# A nanobody against a bacterial hotdog fold thioesterase

A leucine on one of the target's helices sits amid this binding site, touched by both CDR1 and CDR2 of the starting nanobody. The target is a bacterial hotdog fold thioesterase, and the site also takes in strands and loops.

Target sequence: MVQTIGIEYTAIGDDYLTAIMPVDRRTKQPAGLLHGGASVALAETLGSVASYLCVDAQQYDCVGLEINASHLRAVREGTVRGTARPIKLGKRMHVWEIKISDDRQRLVCVSRLTVAVVPKNNHNT

Starting nanobody: EVQLVESGGGLVQPGGSLRLSCAASGGTNLFYRMGWFRQAPGKEREFVAAIELQIGVRAYADSVKGRFTISADNSKNTAYLQMNSLKPEDTAVYYCAKMRRFGKADWGQGTLVTVSS

Folding the sequences together gives this model.
Amino acid sequence: MVQTIGIEYTAIGDDYLTAIMPVDRRTKQPAGLLHGGASVALAETLGSVASYLCVDAQQYDCVGLEINASHLRAVREGTVRGTARPIKLGKRMHVWEIKISDDRQRLVCVSRLTVAVVPKNNHNT
Amino acid sequence: EVQLVESGGGLVQPGGSLRLSCAASGGTNLFYRMGWFRQAPGKEREFVAAIELQIGVRAYADSVKGRFTISADNSKNTAYLQMNSLKPEDTAVYYCAKMRRFGKADWGQGTLVTVSS
Repeated sequence: MVQTIGIEYTAIGDDYLTAIMPVDRRTKQPAGLLHGGASVALAETLGSVASYLCVDAQQYDCVGLEINASHLRAVREGTVRGTARPIKLGKRMHVWEIKISDDRQRLVCVSRLTVAVVPKNNHNT
Repeated sequence: EVQLVESGGGLVQPGGSLRLSCAASGGTNLFYRMGWFRQAPGKEREFVAAIELQIGVRAYADSVKGRFTISADNSKNTAYLQMNSLKPEDTAVYYCAKMRRFGKADWGQGTLVTVSS
């Protein structure tokens, strides 16, 4: 999905992850605007990957539990930029805030993602 | 203690190429996340590129996307930044960083890249 809709990471910072997504035929709804579901896909991707960046991925999986989104502005063309920042980084649970903006830095979508941090199963114990 | 040594900087004409190297020594041999940052005179240090090897993530600043490529060779504990189609705006001291979550990073001493005719 990430490659299919054109998500590209643009920064890995101290406590944030940033990516862009094109507003084109891959991400638009039939009326020619950025699909709200595409914004949610960007938000889920950012928060999930950000959680993996916070753990030892050889020992833990990060599993999305719940996402919400408020769609605040229509976008017809260009790119959108999302940034995930932590609300909480617990041992067993991460909560991320994802803000998605247009190329004029106006807010397009606000999302919150809850991620469970679970040990990987080992079938050869 | 981790020591990071950058190399490969120099003077190059616009449109040219350079390859920066960052050799890591000391500390653990695990090479999970390495980044390149740069600082031009009178400007703040800015993100250029990062590679994260656990989950296969690469990130590039907008200003370098399509021109720069980050890579790593774990057998040599070395990260690379291939810089193509260089512009005068790319002139800066380039720093390698071994990145950690929560804002802790180990930094190299920097290598100067000058793009000028």

All structures and outcomes here come from computer predictions of the interface, not from measurement. Residues are numbered sequentially along each chain, without an antibody numbering scheme. Every change is in the nanobody, and each variant is compared with the parent, the best design so far.

## CDR2 and CDR3 along the strand and helix

Q: Ala105 in CDR3 has no steady contact with the target. What does changing alanine 105 to asparagine do?

A: Computed binding falls sharply, and the parent stays. The variant has no reliable docked position, and the contacts do not explain why.

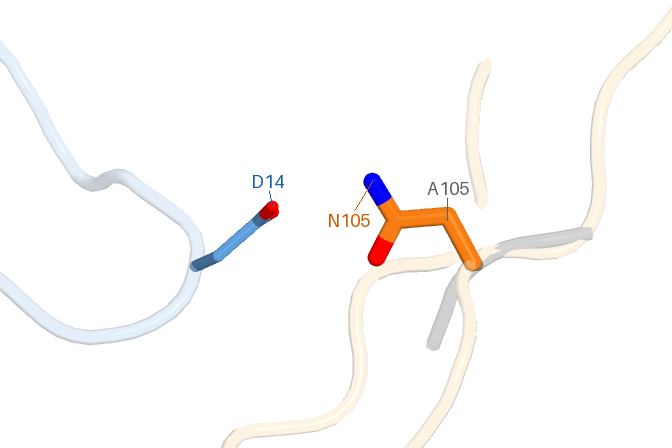
Alanine 105 to asparagine, overlaid on the parent's pose near target Asp14, with the old side chain gray, the new one orange and target residues blue. The close-ups each come from a single predicted structure, whose polar contacts are dashed; the text goes by what most predictions agree on, which may be fewer bonds.

Q: Ala59 in CDR2 lies against the target strand from Tyr9 to Ile12. How does alanine 59 to lysine fare?

A: It is predicted to weaken binding greatly, so it is dropped. No trustworthy complex emerges. A long, charged side chain probably cannot fit where a methyl group sat.

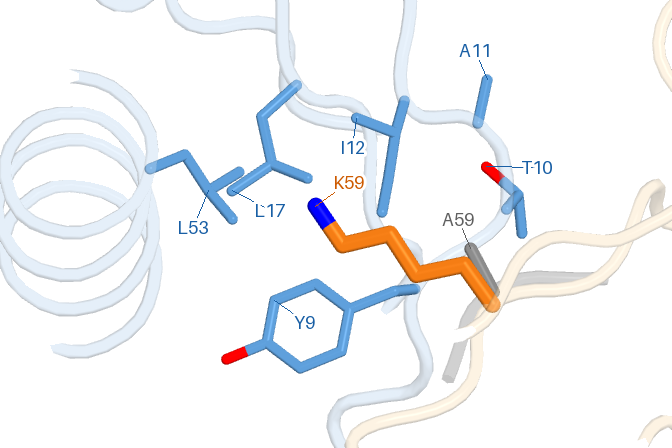
Alanine 59 to lysine, overlaid on the parent's pose beside target Tyr9 to Ile12.

Q: Arg101 in CDR3 rests on target Cys54 and hydrogen-bonds to its backbone. What follows from arginine 101 to phenylalanine?

A: Computed binding holds about level, and arginine stays. The ring touches target Gly13 through Tyr16, Cys54 and Trp96, but cannot make the hydrogen bond. Elsewhere, nanobody Phe102 reaches target Pro86, while nanobody Lys65 stops packing against target Glu8. Gains and losses may cancel.

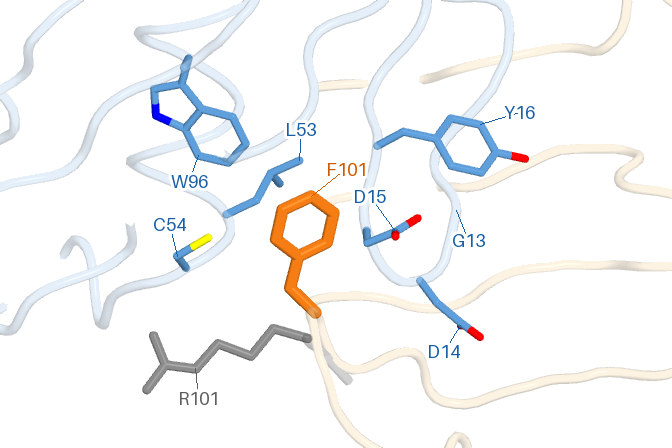
Arginine 101 to phenylalanine, with target Gly13 to Tyr16, Cys54 and Trp96.

Q: Ile55 in CDR2 nestles against Tyr52 and Leu53 of the target helix. What about isoleucine 55 to tryptophan?

A: Predicted binding drops steeply, and the change is discarded. The nanobody cannot be placed with confidence. Tryptophan is also hydrophobic, so its bulk and shape are the likely trouble.

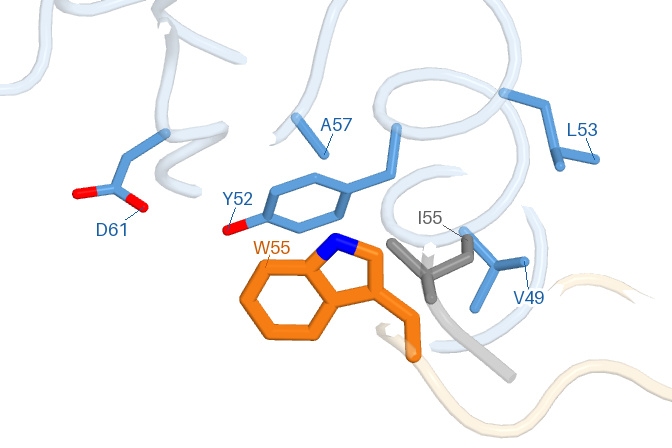
Isoleucine 55 to tryptophan, near target Val49, Tyr52 and Leu53.

Q: Back at Ala59, against target Tyr9 to Ile12, what does alanine 59 to glutamate do?

A: This is predicted to weaken binding severely, and alanine stays. The docking is again uncertain. Since both charges fare badly, size or burial of a charge probably matters more than its sign.

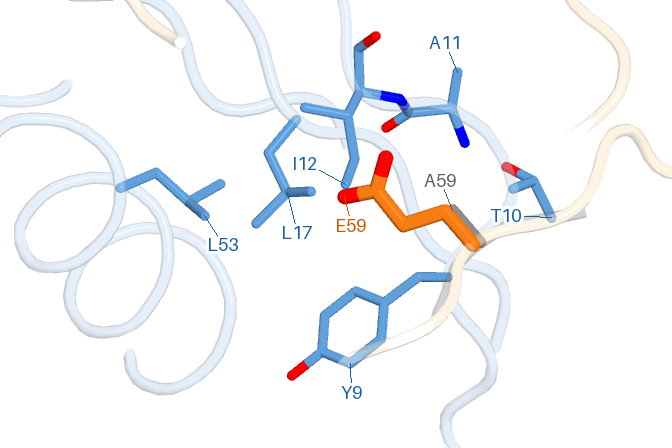
Alanine 59 to glutamate, overlaid on the parent's pose beside target Tyr9 to Ile12.

Q: At the same strand contact, how does alanine 59 to phenylalanine compare?

A: Computed binding goes down, though less drastically, and the parent stands. The ring touches target Tyr9 and Leu17 but leaves Thr10, Ala11 and Ile12. Nanobody Ala50 also loses target Ile12, and Arg101 loses its hydrogen bond to target Cys54. Even an uncharged side chain seems disruptive here when it is large.

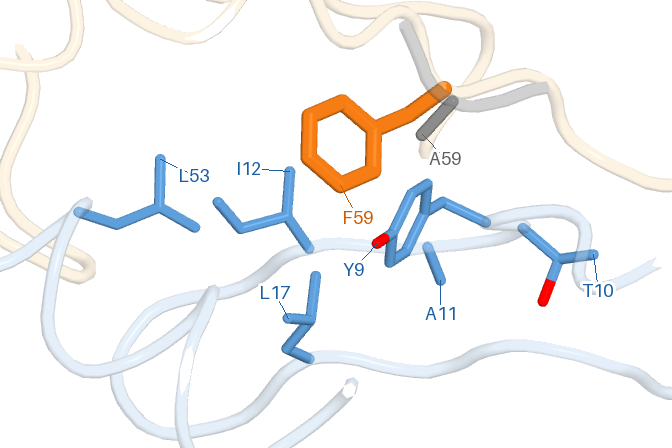
Alanine 59 to phenylalanine, with target Tyr9 to Ile12 and Leu17.

Q: Phe102 in CDR3 leans on target Leu89. What comes of phenylalanine 102 to tryptophan?

A: Predicted binding is essentially unchanged, so phenylalanine remains. Tryptophan keeps Leu89 and adds target Asp14, Asp15, Cys54 and Trp96. There appears to be room for a larger ring, but touching more residues brings no clear gain.

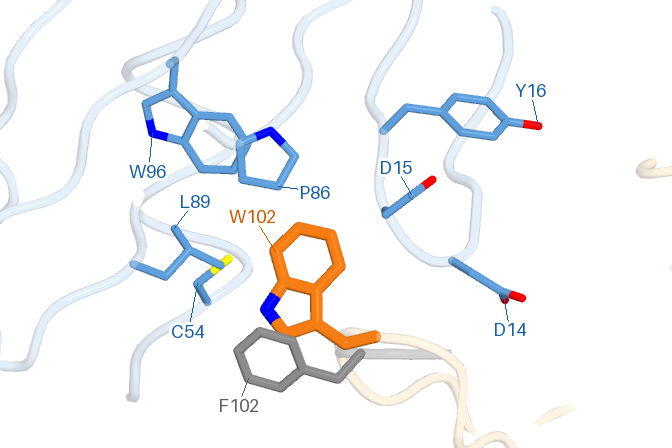
Phenylalanine 102 to tryptophan, with target Asp14, Asp15, Cys54, Leu89 and Trp96.

## CDR1 and CDR3 around the target's loops

Q: Tyr32 in CDR1 only grazes target Gln58. What is the effect of tyrosine 32 to arginine?

A: The change is predicted to strengthen binding, and this variant becomes the parent. Arg32 hydrogen-bonds to the backbone of target Val55, and nanobody Gln54 gains a hydrogen bond to target Asp56. These bonds plausibly outweigh the packing lost between nanobody Ala50 and target Ile12, and between nanobody Lys65 and target Glu8. Arginine's reach and hydrogen-bond donors suit a loop with exposed backbone carbonyls.

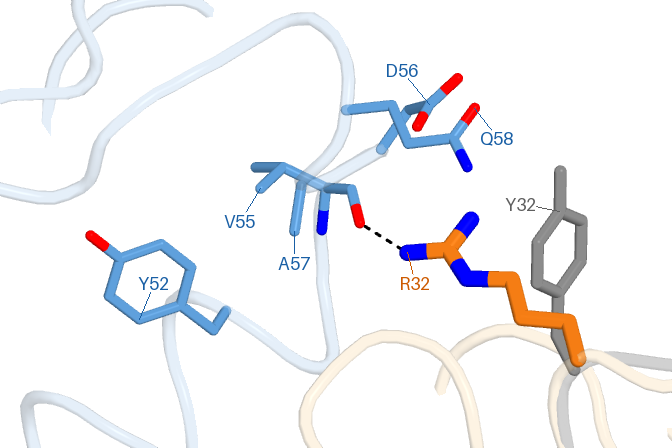
Tyrosine 32 to arginine, beside the target loop from Val55 to Gln58.

Q: With Arg32 in place, Ala105 still makes no steady target contact. What does alanine 105 to asparagine do in this parent?

A: Computed binding goes up, and the variant becomes the parent, carrying both Arg32 and Asn105. The asparagine merely brushes target Asp14, too little to explain the gain. The same change fared very badly alongside Tyr32, so its predicted effect depends on the design that receives it.

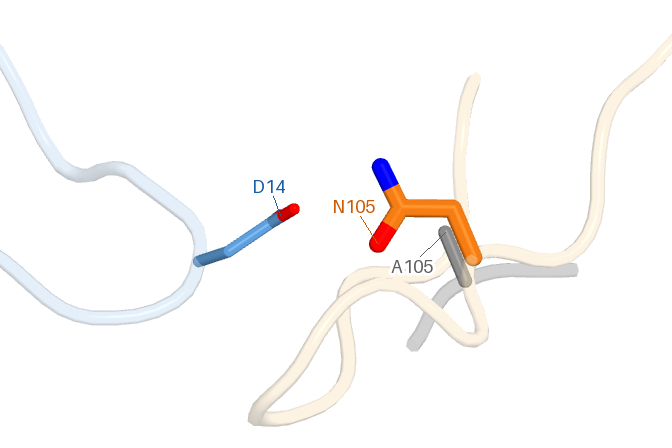
Alanine 105 to asparagine, near target Asp14.

Q: Arg33 in CDR1 lies against target Leu53 and hydrogen-bonds to its backbone. How does arginine 33 to lysine turn out?

A: Binding is predicted to weaken, so arginine is kept. Lysine hardly reaches Leu53, the hydrogen bond disappears, and nanobody Ile55 loses Leu53 too. The charge is the same, which suggests that arginine's length and flat guanidinium group are what count.

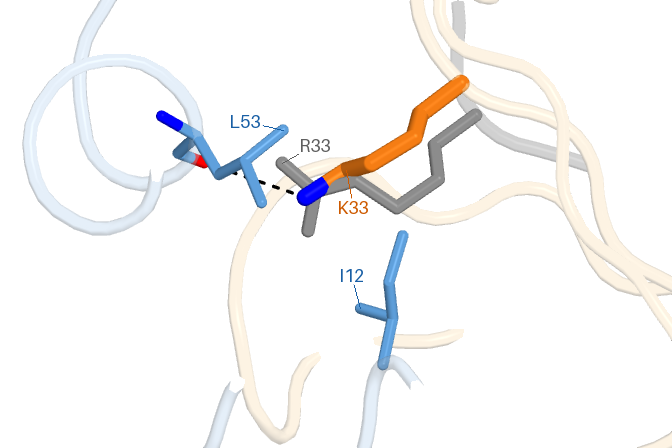
Arginine 33 to lysine, with target Ile12 and Leu53.

Q: Gly103 in CDR3 makes only glancing contact with target Asp14. What happens with glycine 103 to serine?

A: Computed binding scarcely moves, and glycine stays. Serine touches Asp14 just as lightly, so a small side chain seems tolerated without adding anything.

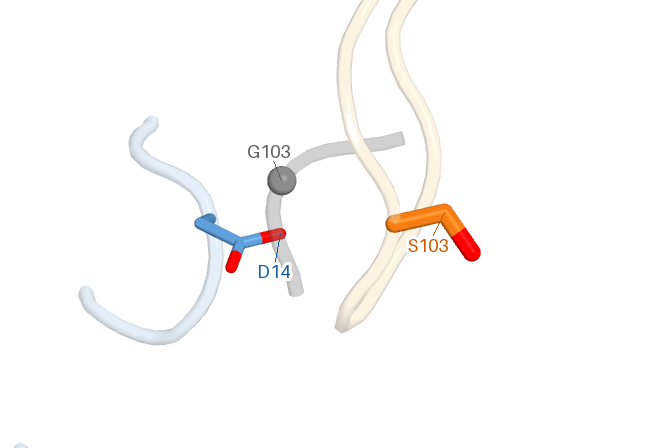
Glycine 103 to serine, near target Asp14.

Q: In this parent, Phe102 contacts target Asp15 and Leu89 and shares a backbone-to-backbone hydrogen bond with Asp14. What does phenylalanine 102 to glycine do?

A: Computed binding goes far down, and the ring is retained. Glycine's backbone still hydrogen-bonds to Asp14, but the packing is gone, as is the bond from nanobody Gln54 to target Asp56. Together with the earlier tryptophan variant, this suggests the position needs a sizeable side chain against Leu89.

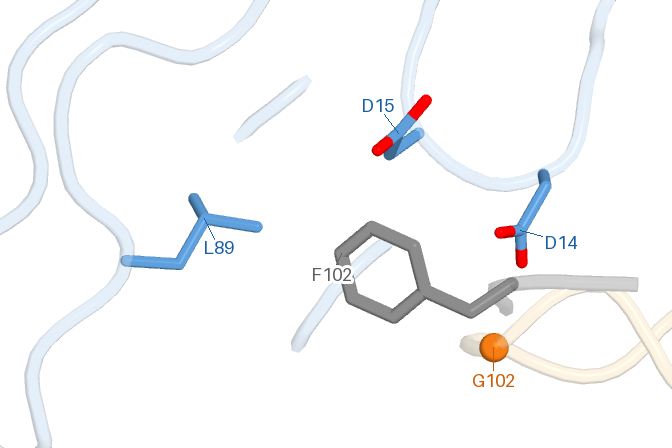
Phenylalanine 102 to glycine, with target Asp14, Asp15 and Leu89.

## CDR2 at the end of the helix

Q: Ile55 still sits against target Tyr52 and Leu53. How does isoleucine 55 to lysine fare?

A: A large loss of binding is predicted, and isoleucine stays. No dependable binding position is found. A flexible, charged side chain is probably a poor partner for this hydrophobic patch.

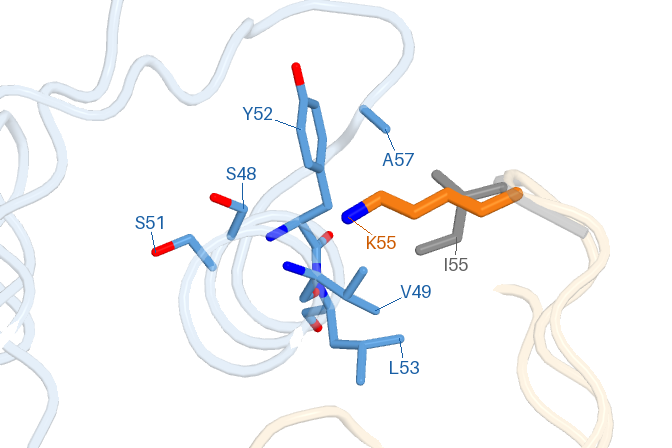
Isoleucine 55 to lysine, overlaid on the parent's pose near target Val49, Tyr52 and Leu53.

Q: Gln54 in CDR2 hydrogen-bonds to target Asp56 and the backbone of Ala57, while resting on Ala57 and Gln58. What follows from glutamine 54 to isoleucine?

A: It is predicted to weaken binding greatly and is set aside. Isoleucine keeps the packing, but its side chain cannot form hydrogen bonds. Nanobody Arg32 also loses its bond to target Val55, hinting that the polar contacts on this loop support one another.

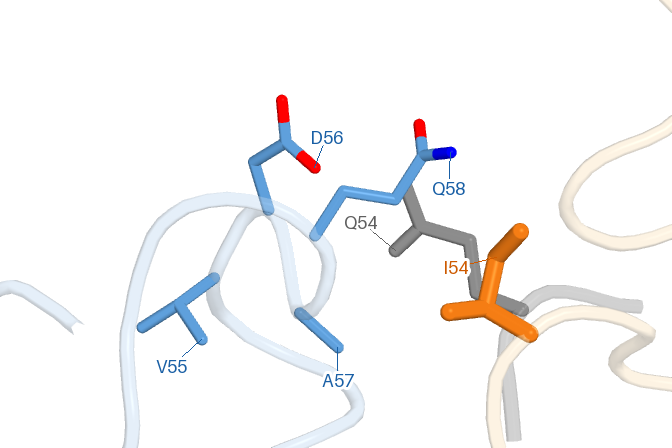
Glutamine 54 to isoleucine, beside target Val55 to Gln58.

Q: Returning to Ile55 and its partners, target Tyr52 and Leu53, what about isoleucine 55 to proline?

A: Computed binding plunges, and the parent is unchanged. The modelled complex is too uncertain to read. Proline may distort CDR2 and, like tryptophan and lysine, probably cannot reproduce isoleucine's fit.

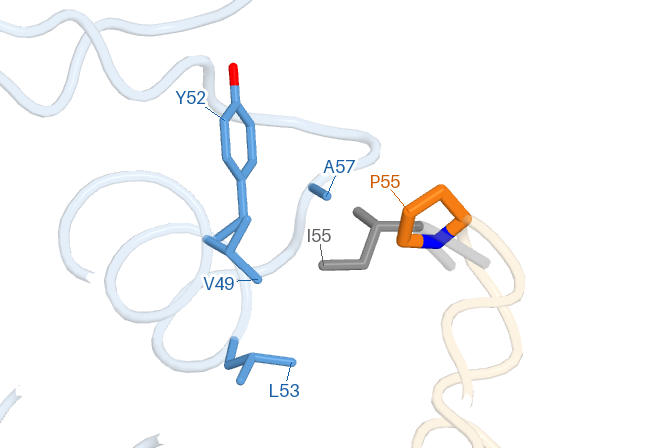
Isoleucine 55 to proline, overlaid on the parent's pose near target Tyr52 and Leu53.

## The whole interface

The best design carries tyrosine 32 to arginine and alanine 105 to asparagine. Its predicted binding is far stronger than that of the starting nanobody, although the modelled interface is only moderately certain.

Final nanobody: EVQLVESGGGLVQPGGSLRLSCAASGGTNLFRRMGWFRQAPGKEREFVAAIELQIGVRAYADSVKGRFTISADNSKNTAYLQMNSLKPEDTAVYYCAKMRRFGKNDWGQGTLVTVSS

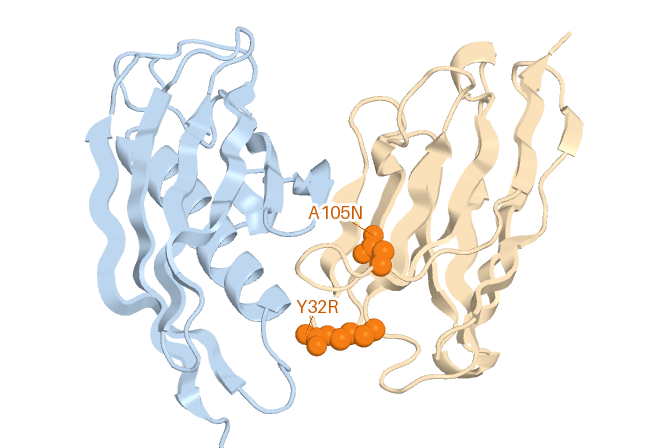
The final complex, with the target pale blue, the nanobody pale orange and the changed side chains as orange spheres.

## What this target wants

At the target helix, the predictions favor nanobody Ile55, compact and hydrophobic, against Tyr52 and Leu53, with arginine at position 33 bonding to the Leu53 backbone. At the adjoining target loop, Val55 to Gln58, they favor the hydrogen-bonding side chains of nanobody Arg32 and Gln54.

Against the target strand, they favor a small residue, alanine, at position 59. Nearby, nanobody Tyr60 pairs its backbone with target Tyr9, while nanobody Asp62 and Lys65 form salt bridges with target Arg81 and Glu8, respectively. These framework positions are untested.

In CDR3, the predictions favor an aromatic ring at position 102, against target Leu89. Arginine or phenylalanine serves at 101, and glycine or serine at 103. Asn105 helps only in the design that already has Arg32.

They argue against bulk or charge at 59, against tryptophan, lysine or proline at 55, against lysine at 33, and against giving up the hydrogen bonds at 54 or the ring at 102.